User: The target is tbc-8, a Rab GTPase-activating protein from Caenorhabditis elegans, and the binder is a nanobody. Where do they meet?

Target: INTKEVRRMAWPYLLGLFEWNESPESRLEQFTSQYWQDIEEWRVLEAEVRRRDEEAFRAARARKAASPVREESCDVFEDPNEPTCSQHYDRENLITLFRANLHRIDKDVERCDRNLMFFSNKDNLESLRRVMYTYVRRNLEEGYTQGMCDLLAPLLVTFEDEALTLECFSLLMLRQRGKFPQRPGMSKCLLNLRSLIQVVDPQIYALISDIDYAQALSFAFRWFLLDFKRELSYECTYKVWEVIWAAQ

Starting binder: EVQLVESGGRLVRTGGSLRLSCAASGFTLDYYAMGWFRQAPGKEREVVAAISRSGDSTWHADFVKGRFTISRDNAKNTVYLQMNSLKPEDTAVYYCAADFTYGELWDSPSEYDYWGQGTQVTVSS

The predicted pose of the binder on its target:
């Protein structure tokens, strides 16, 4: 049995993209068409970001040659902590915000899942980048948070379809935001996750049993980053995710 | 595995030319500004040349200006340093390095994320 093919078919339904009685072909075509349109739109913005990166490169080197003065203007790690502008009609603010997010994405994509053969292929890294750029462009007020690429990567490996990956990732992110913080005490999702880990991998359960619940959920979403010495670790992670998704 | 590997360093005579290459594996150079550094025995590592991620902008230290040319080929995931009119003072270990941050300290080794192992260039009189 090809587990990847089964997951490719089942994960969109488990995530709630499709209803169980639904035949998705026309919606898949719509997702792909919209994805292409979104790419064409942000490629214009990306071109301007690249132009500004060139200007920053030249300016920093010119200042060093003439008058070496240290400035924060070259700090690409700066939060998009620009004075918040909820309005996006100002193109300068849009480009500045997008630039900060693209720099964060590029760095994380470069480091994402390097041990997987799938990402040794440069084209697959570019696919990951395109999907993440598109997601962040749709959700610019949220912006890029470190580690999002680690959640996106398994979806892309499974689906090998950028548009489908984007739609499923968007639903995954909505679930993640809706689960934190919910009540004083323990979240149902954290309890379900911990119980699943106990059944699936008791050795990992022993490692995480003393972690508080907010930290445990963060650990669950980044679990596979810590140690991928075996194929079984990836498989266990996917099984945990499937149970969480089905519990909705 | 992430690696930068320099090659092309050798013994050449004064006035000669040499081309250094730096190939990346395990990551894509497309997203990095790149630099060449050199370190002579007993001296601190110093920046020689730098190139933007697209290759459209370059910088060269005054002591090599007109003689050395940095270039890149992102399709081959490789950065080059063409070295002409070599002098004995150019004798050093040459390193390539990748800088993602675009920081103000781009001439400091601490700014760079990845480094090669170095290649020896020796210029004899």
């Amino acid at each position: 049995i090809n587990t990847k093919e089964v997951r490719r078919m089942a994960w969109p339904y488990l995530l709630g993209l499709f209803e169980w009685n639904e035949s998705p072909e026309s919606r898949l075509e719509q997702f792909t068409s919209q994805y292409w349109q979104d790419i064409e739109e942000w490629r214009v913005l990306e071109a301007e970001v690249r132009r500004r990166d060139e200007e920053a490169f030249r300016a920093a080197r010119a200042r060093k040659a003439a008058s070496p003065v240290r400035e924060e203007s070259c700090d690409v790690f700066e939060d998009p902590n620009e004075p918040t502008c909820s309005q996006h009609y100002d193109r300068e603010n849009l480009i500045t915000l997008f630039r900060a997010n693209l720099h964060r994405i590029d760095k994380d994509v470069e480091r994402c899942d390097r041990n997987l053969m799938f990402f040794s292929n440069k084209d697959n890294l570019e696919s990951l980048r395109r999907v993440m750029y598109t997601y962040v462009r749709r959700n610019l007020e949220e912006g890029y948070t470190q580690g999002m690429c680690d959640l996106l990567a398994p979806l892309l490996v499974t689906f090998e379809d950028e548009a489908l990956t984007l739609e499923c990732f968007s639903l995954l992110m909505l679930r993640q935001r809706g689960k934190f913080p919910q009540r004083p005490g323990m979240s149902k999702c954290l309890l379900n996750l911990r119980s699943l880990i106990q059944v699936v991998d008791p050795q990992i359960y022993a490692l995480i049993s003393d972690i508080d619940y907010a930290q445990a959920l963060s650990f669950a979403f980044r679990w596979f980053l810590l140690d991928f010495k075996r194929e079984l670790s990836y498989e266990c992670t996917y099984k945990v995710w499937e149970v969480i998704w089905a519990a909705q | 595995e992430v690696q930068l590997v320099e090659s092309g360093g050798r013994l050449v005579r004064t006035g000669g030319s040499l081309r250094l290459s730096c190939a990346a594996s395990g990551f894509t150079l497309d997203y990095y500004a790149m630099g060449w550094f050199r370190q002579a025995p007993g001296k601190e590592r110093e920046v020689v040349a730098a190139i933007s991620r697209s290759g459209d902008s370059t910088w060269h230290a005054d002591f090599v200006k007109g003689r050395f040319t940095i270039s890149r080929d992102n399709a081959k995931n490789t950065v080059y340093l063409q070295m002409n009119s070599l002098k004995p003072e150019d004798t050093a270990v040459y390193y390539c390095a990748a800088d993602f941050t675009y920081g103000e300290l781009w001439d400091s080794p601490s700014e760079y994320d990845y480094w090669g192992q170095g290649t020896q260039v020796t210029v004899s009189s």

Expert: On a largely helical, highly charged target surface with a hydrophobic spot at Phe57. Numbering is sequential along each chain, not by antibody convention. All structures and outcomes here are predictions, untested by experiment.

User: How does Y31W+D107Y affect recognition? Binder Tyr31 rests against target Asp106 and hydrogen-bonds to Glu126 and Arg129; binder Asp107 salt-bridges target Lys64.

Expert: Predicted recognition suffers greatly, so the starting design remains the incumbent, our running best. No reliable pose emerges. Lost polar contacts might matter, but neither replacement can be blamed individually.

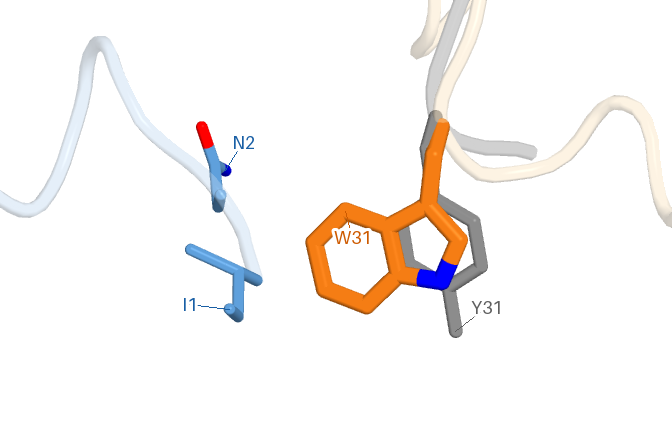
Y31W with target Ile1 and Asn2, the old binder overlaid on the new pose (old side chain gray, new orange, target residues blue). Each close-up shows one of several predicted models, with close polar atoms joined by dashes; the text counts only contacts that most of the models share.

User: Does F27K impair binding? Binder Phe27 grazes target Glu110 and Arg114.

Expert: No; predicted binding is left intact, and the incumbent stays. Lys27 lies against both and hydrogen-bonds to the target's Cys112 backbone, but repulsion from Arg114 may cancel the benefit.

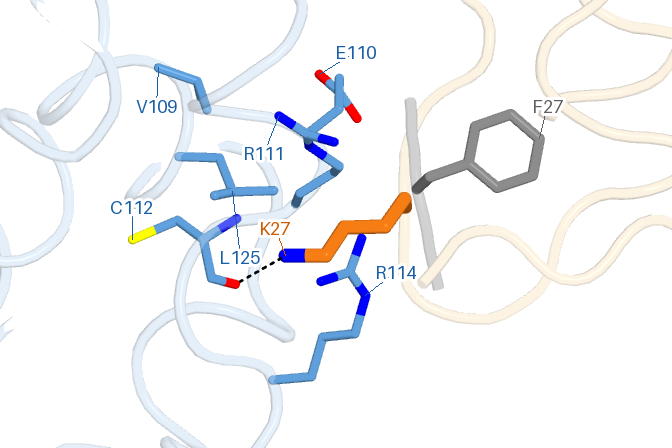
F27K with target Glu110, Cys112 and Arg114.

User: Estimate whether Y31W+L105D improves, impairs or maintains binding. Binder Tyr31 contacts target Asp106, Glu126 and Arg129; binder Leu105 brushes target Arg70.

Expert: It likely improves binding, and this variant becomes the incumbent. Trp31 keeps the packing against Asp106 and Arg129 without tyrosine's hydrogen bonds, while Asp105 makes no lasting contact. The contacts don't explain the gain.

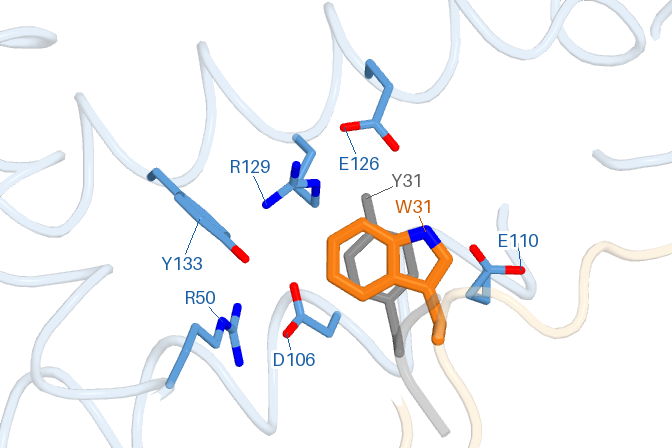
Y31W with target Asp106, Glu126 and Arg129.

User: Quick question: does T28R+L29F+T101S+W106F bind better? Binder Thr28 touches target Lys122, and binder Trp106 lies against target Ala60, Arg61 and Lys64. The other two lack stable contacts.

Expert: No, modelled binding stays about the same, so nothing is kept. Arg28 salt-bridges target Glu110 and Glu126, perhaps offset by repulsion from target Arg129. Phe106 adds packing against target Phe57 but loses a hydrogen bond to Ala60's backbone.

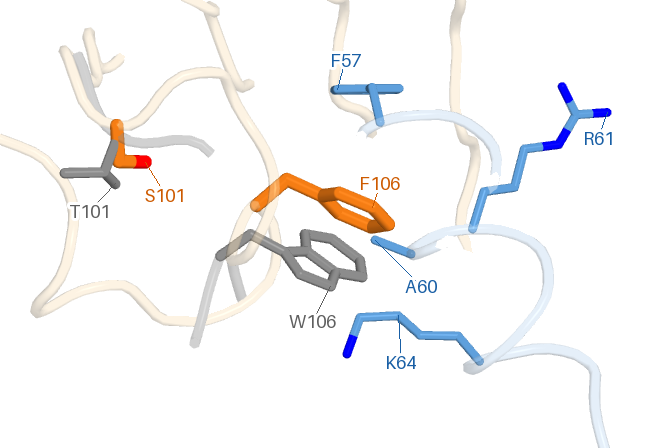
W106F and T101S, the old binder overlaid on the new pose, with target Phe57, Ala60, Arg61 and Lys64.

User: Describe the change in predicted affinity from R53W+W106L. Binder Arg53 presses against the like-charged target Arg50; binder Trp106 still covers target Ala60, Arg61 and Lys64.

Expert: Predicted affinity holds steady, and the incumbent stays. Trp53 lies along Arg50 and hydrogen-bonds to its backbone. The smaller Leu106 reaches target Phe57 but loses Lys64 and the Ala60 hydrogen bond, possibly cancelling any relief from repulsion.

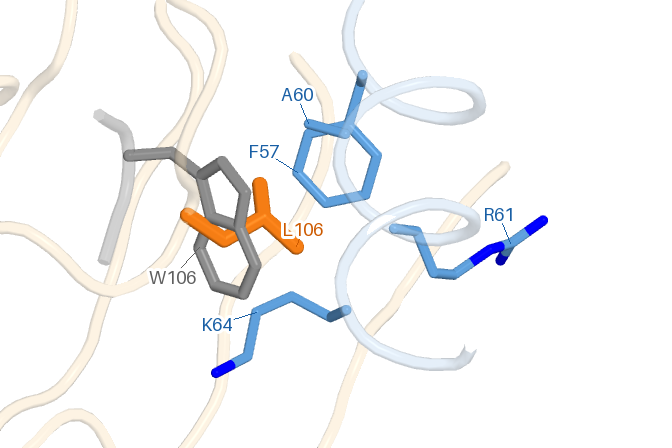
W106L with target Phe57, Ala60, Arg61 and Lys64.

User: Characterise the effect of T28R+R53W. Binder Thr28 and Arg53 touch target Lys122 and Arg50, respectively.

Expert: Favourable: computed binding improves, and both replacements carry forward. Arg28 salt-bridges target Glu126, while Trp53 sits against target Arg50 and Asp53, hydrogen-bonding to Arg50's backbone. Better charge matching plausibly helps, though each replacement also appears in a neutral variant where binder Trp106 changes.

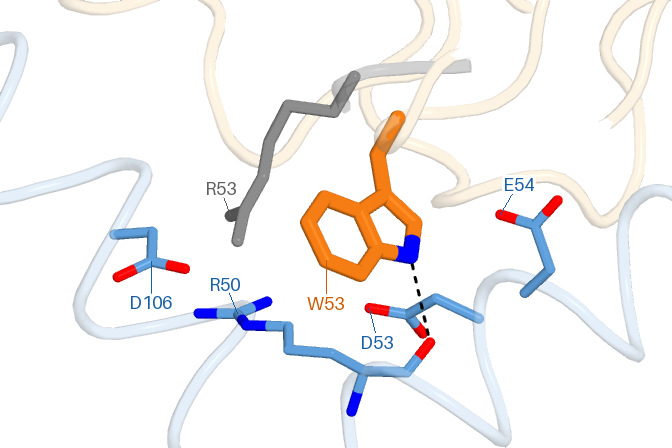
R53W with target Arg50 and Asp53.

User: I wonder how G26Y+D56K+S57V+Y102N+E104Y affects recognition. Binder Gly26's backbone hydrogen-bonds to target Arg114. Target Glu54 lies near binder Asp56 and hydrogen-bonds to binder Ser57. Binder Tyr102 touches target Asp53 and His103, and binder Glu104 salt-bridges target Arg99.

Expert: Predicted recognition suffers, so the incumbent stays. The pose shifts: Tyr26 meets target Arg111, Lys56 hardly reaches Glu54, and Asn102 hydrogen-bonds to Asp53. Val57 and Tyr104 still pack against the target but give up the Glu54 hydrogen bonds and Arg99 bridge. Those losses may be responsible, though no replacement is isolated.

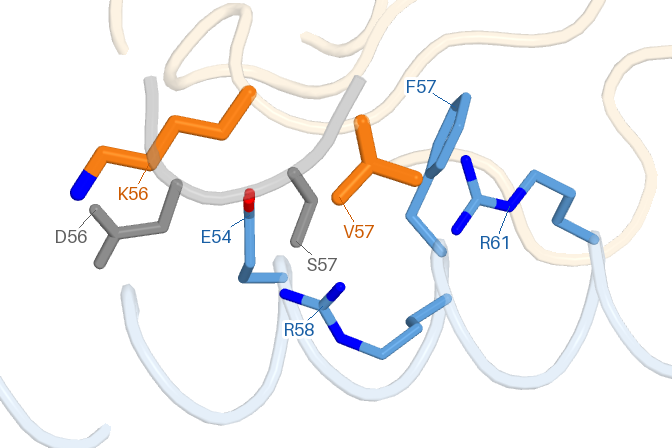
S57V and D56K with target Glu54, Phe57, Arg58 and Arg61.

User: Does L29F+T101S+W106F+D107Y+S108T impair binding? Binder Trp106 now covers target Phe57, Ala60, Arg61 and Lys64, and binder Asp107 salt-bridges that lysine. The other three have no persistent contacts.

Expert: No, it improves predicted binding and becomes the incumbent. Phe106 sits against Phe57, Ala60 and Arg61, and Tyr107 against Ala60 and Lys64; the others remain unengaged. Two rings may suit this patch, where arginine and lysine offer hydrocarbon stems, but the credit belongs to the whole set. D107Y is evidently tolerable in this setting.

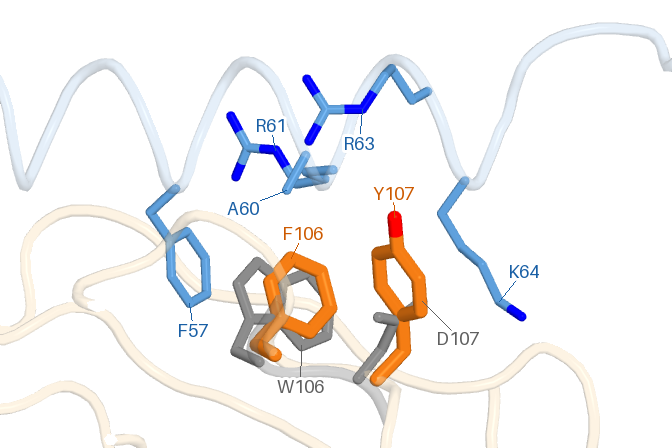
W106F and D107Y with target Phe57, Ala60, Arg61 and Lys64.

User: Estimate the effect of F100E. Binder Phe100 leans on target Lys107.

Expert: It likely impairs binding and is dropped. Glu100 salt-bridges Lys107 and touches target His103, but other contacts disappear, including binder Glu104's bridge to target Arg99. The new charge pair apparently fails to repay those losses.

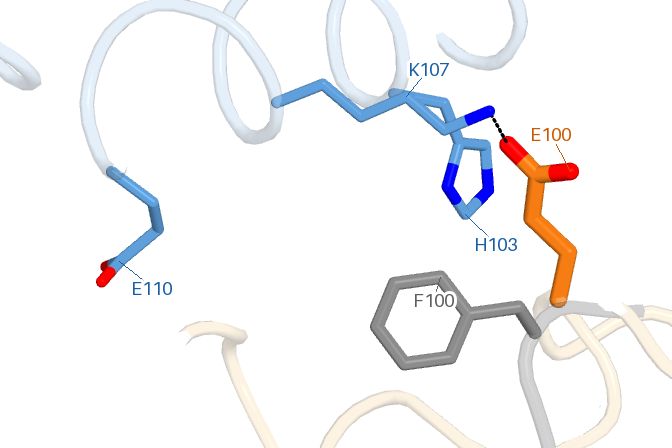
F100E with target His103, Lys107 and Glu110.

User: Does A98R make it bind better? Binder Ala98 has no consistent target contact.

Expert: No, expected binding stays about the same, and the incumbent stands. Arg98 reaches target Glu110 to form a salt bridge, which may only just repay the cost of shedding water from both charges.

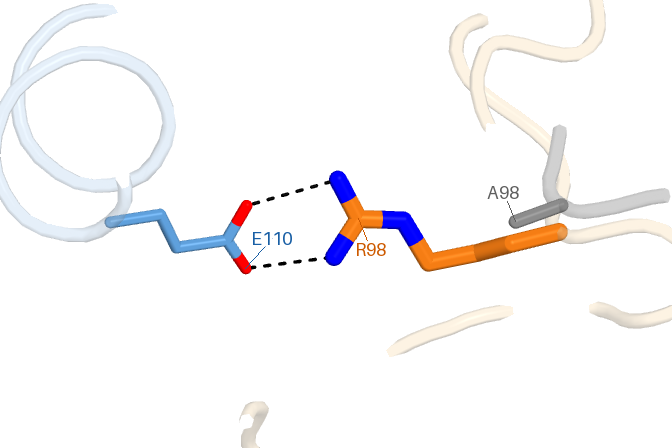
A98R with target Glu110.

User: Describe the change in predicted affinity from Y32H+A98R. Binder Tyr32 skims target Asp106 and Glu110, while binder Ala98 remains unengaged.

Expert: Predicted affinity rises slightly, making this the incumbent. Arg98 again bridges Glu110, which His32 only brushes. Since A98R alone is neutral, His32 seems to contribute, perhaps by leaving the arginine more room.

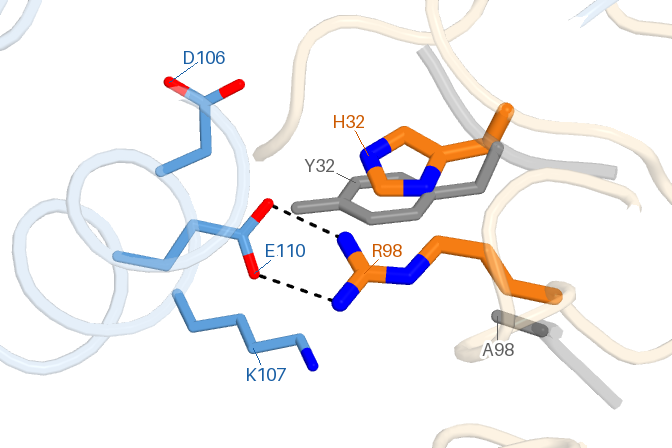
Y32H and A98R with target Asp106, Lys107 and Glu110.

User: Characterise the effect of W31F. Binder Trp31 now rests against target Glu46 and Arg50.

Expert: Neutral: modelled binding is essentially unaltered, and Trp31 stays. Phe31 touches target Arg50, Asp106 and Arg129, while binder Arg28 loses its contacts with target Asp106, Arg129 and Tyr133. This looks like an even trade.

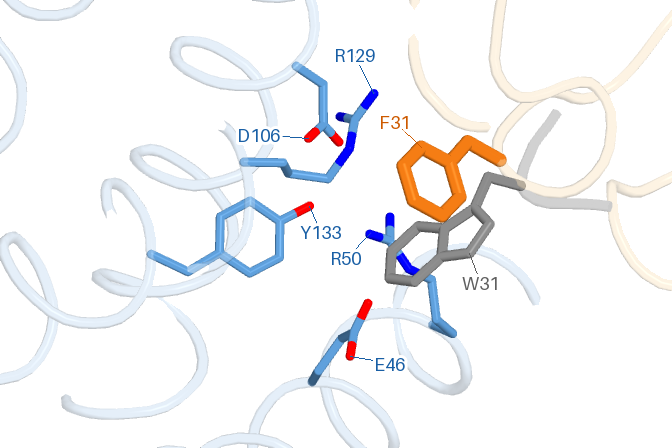
W31F with target Glu46, Arg50, Asp106 and Arg129.

User: How does F27Y+W31F+H60Y affect recognition? Binder Phe27 grazes target Glu110, binder Trp31 touches target Glu46 and Arg50, and framework His60 has no stable contact.

Expert: Predicted recognition looks essentially the same, so the incumbent holds. Tyr27 nestles in, hydrogen-bonding to target Glu126, Arg129 and the Leu125 backbone; Tyr60 stays unengaged. Phe31 again meets target Arg50, Asp106 and Arg129, and binder Arg28 again loses contacts, which may offset the additions.

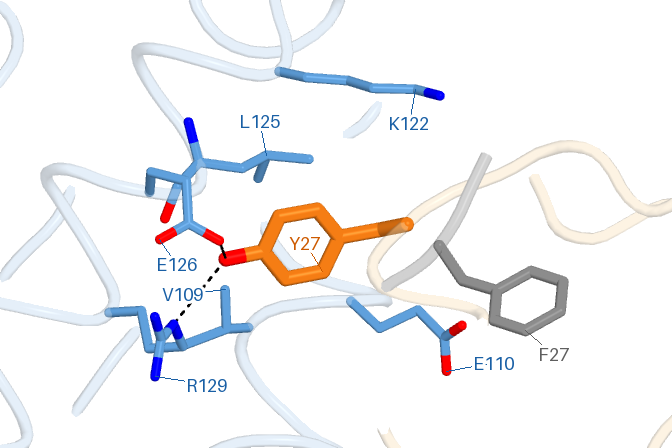
F27Y with target Glu110, Leu125, Glu126 and Arg129.

User: Does F27Y+F100E impair binding? Binder Phe27 skims target Glu110, and binder Phe100 leans on target Lys107.

Expert: No; predicted binding is left intact, and the incumbent stays. Tyr27's backbone hydrogen-bonds to target Lys122, while Glu100 scarcely reaches Lys107. Either Tyr27 or the changed background might cushion F100E here.

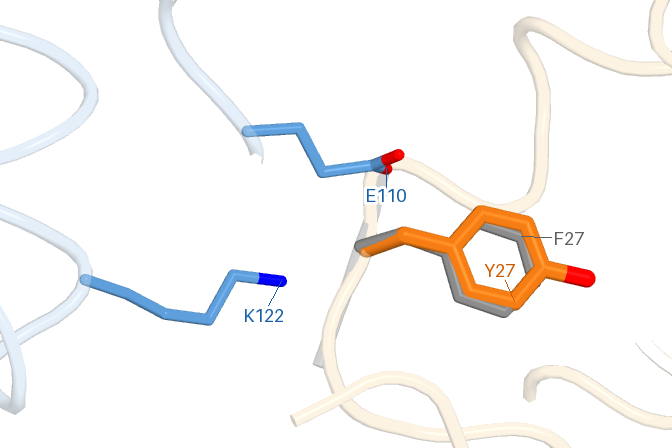
F27Y with target Glu110 and Lys122.

User: Which design is best overall?

Expert: The incumbent, carrying T28R+L29F+Y31W+Y32H+R53W+A98R+T101S+L105D+W106F+D107Y+S108T. It is predicted to bind far better than the start, with a confidently modelled interface.

Final binder: EVQLVESGGRLVRTGGSLRLSCAASGFRFDWHAMGWFRQAPGKEREVVAAISWSGDSTWHADFVKGRFTISRDNAKNTVYLQMNSLKPEDTAVYYCARDFSYGEDFYTPSEYDYWGQGTQVTVSS

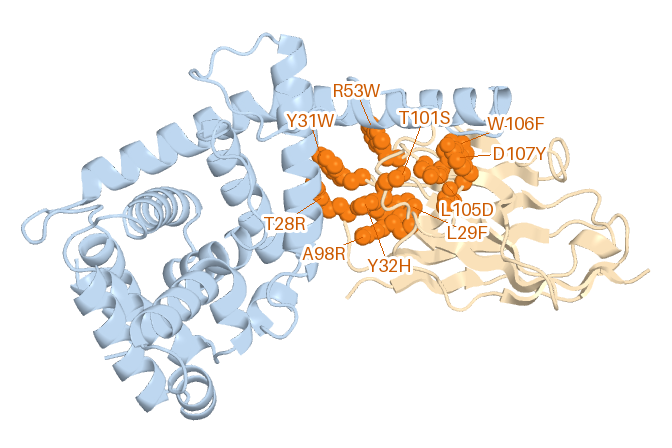
The final complex, target pale blue and binder pale orange, with side chains that differ from the start as orange spheres.

User: What does this target want from a binder?

Expert: The predictions favour aromatic packing supported by well-placed polar groups. Binder Trp31 and Trp53 meet target Arg50, with phenylalanine serving about equally at 31. Binder Phe106 and Tyr107 cover the target patch from Phe57 to Lys64, and binder Phe100 rests on target Lys107.

They also favour keeping binder serines 52, 54 and 57 hydrogen-bonded to target Glu54. Binder Arg28, Asp30, Arg98 and Glu104 pair with target Asp106, Arg50, Glu110 and Arg99, respectively.

They caution against stripping several polar contacts at once or putting glutamate at binder position 100, although its cost depends on context. An extra salt bridge alone need not help: every predicted gain here comes from combined replacements.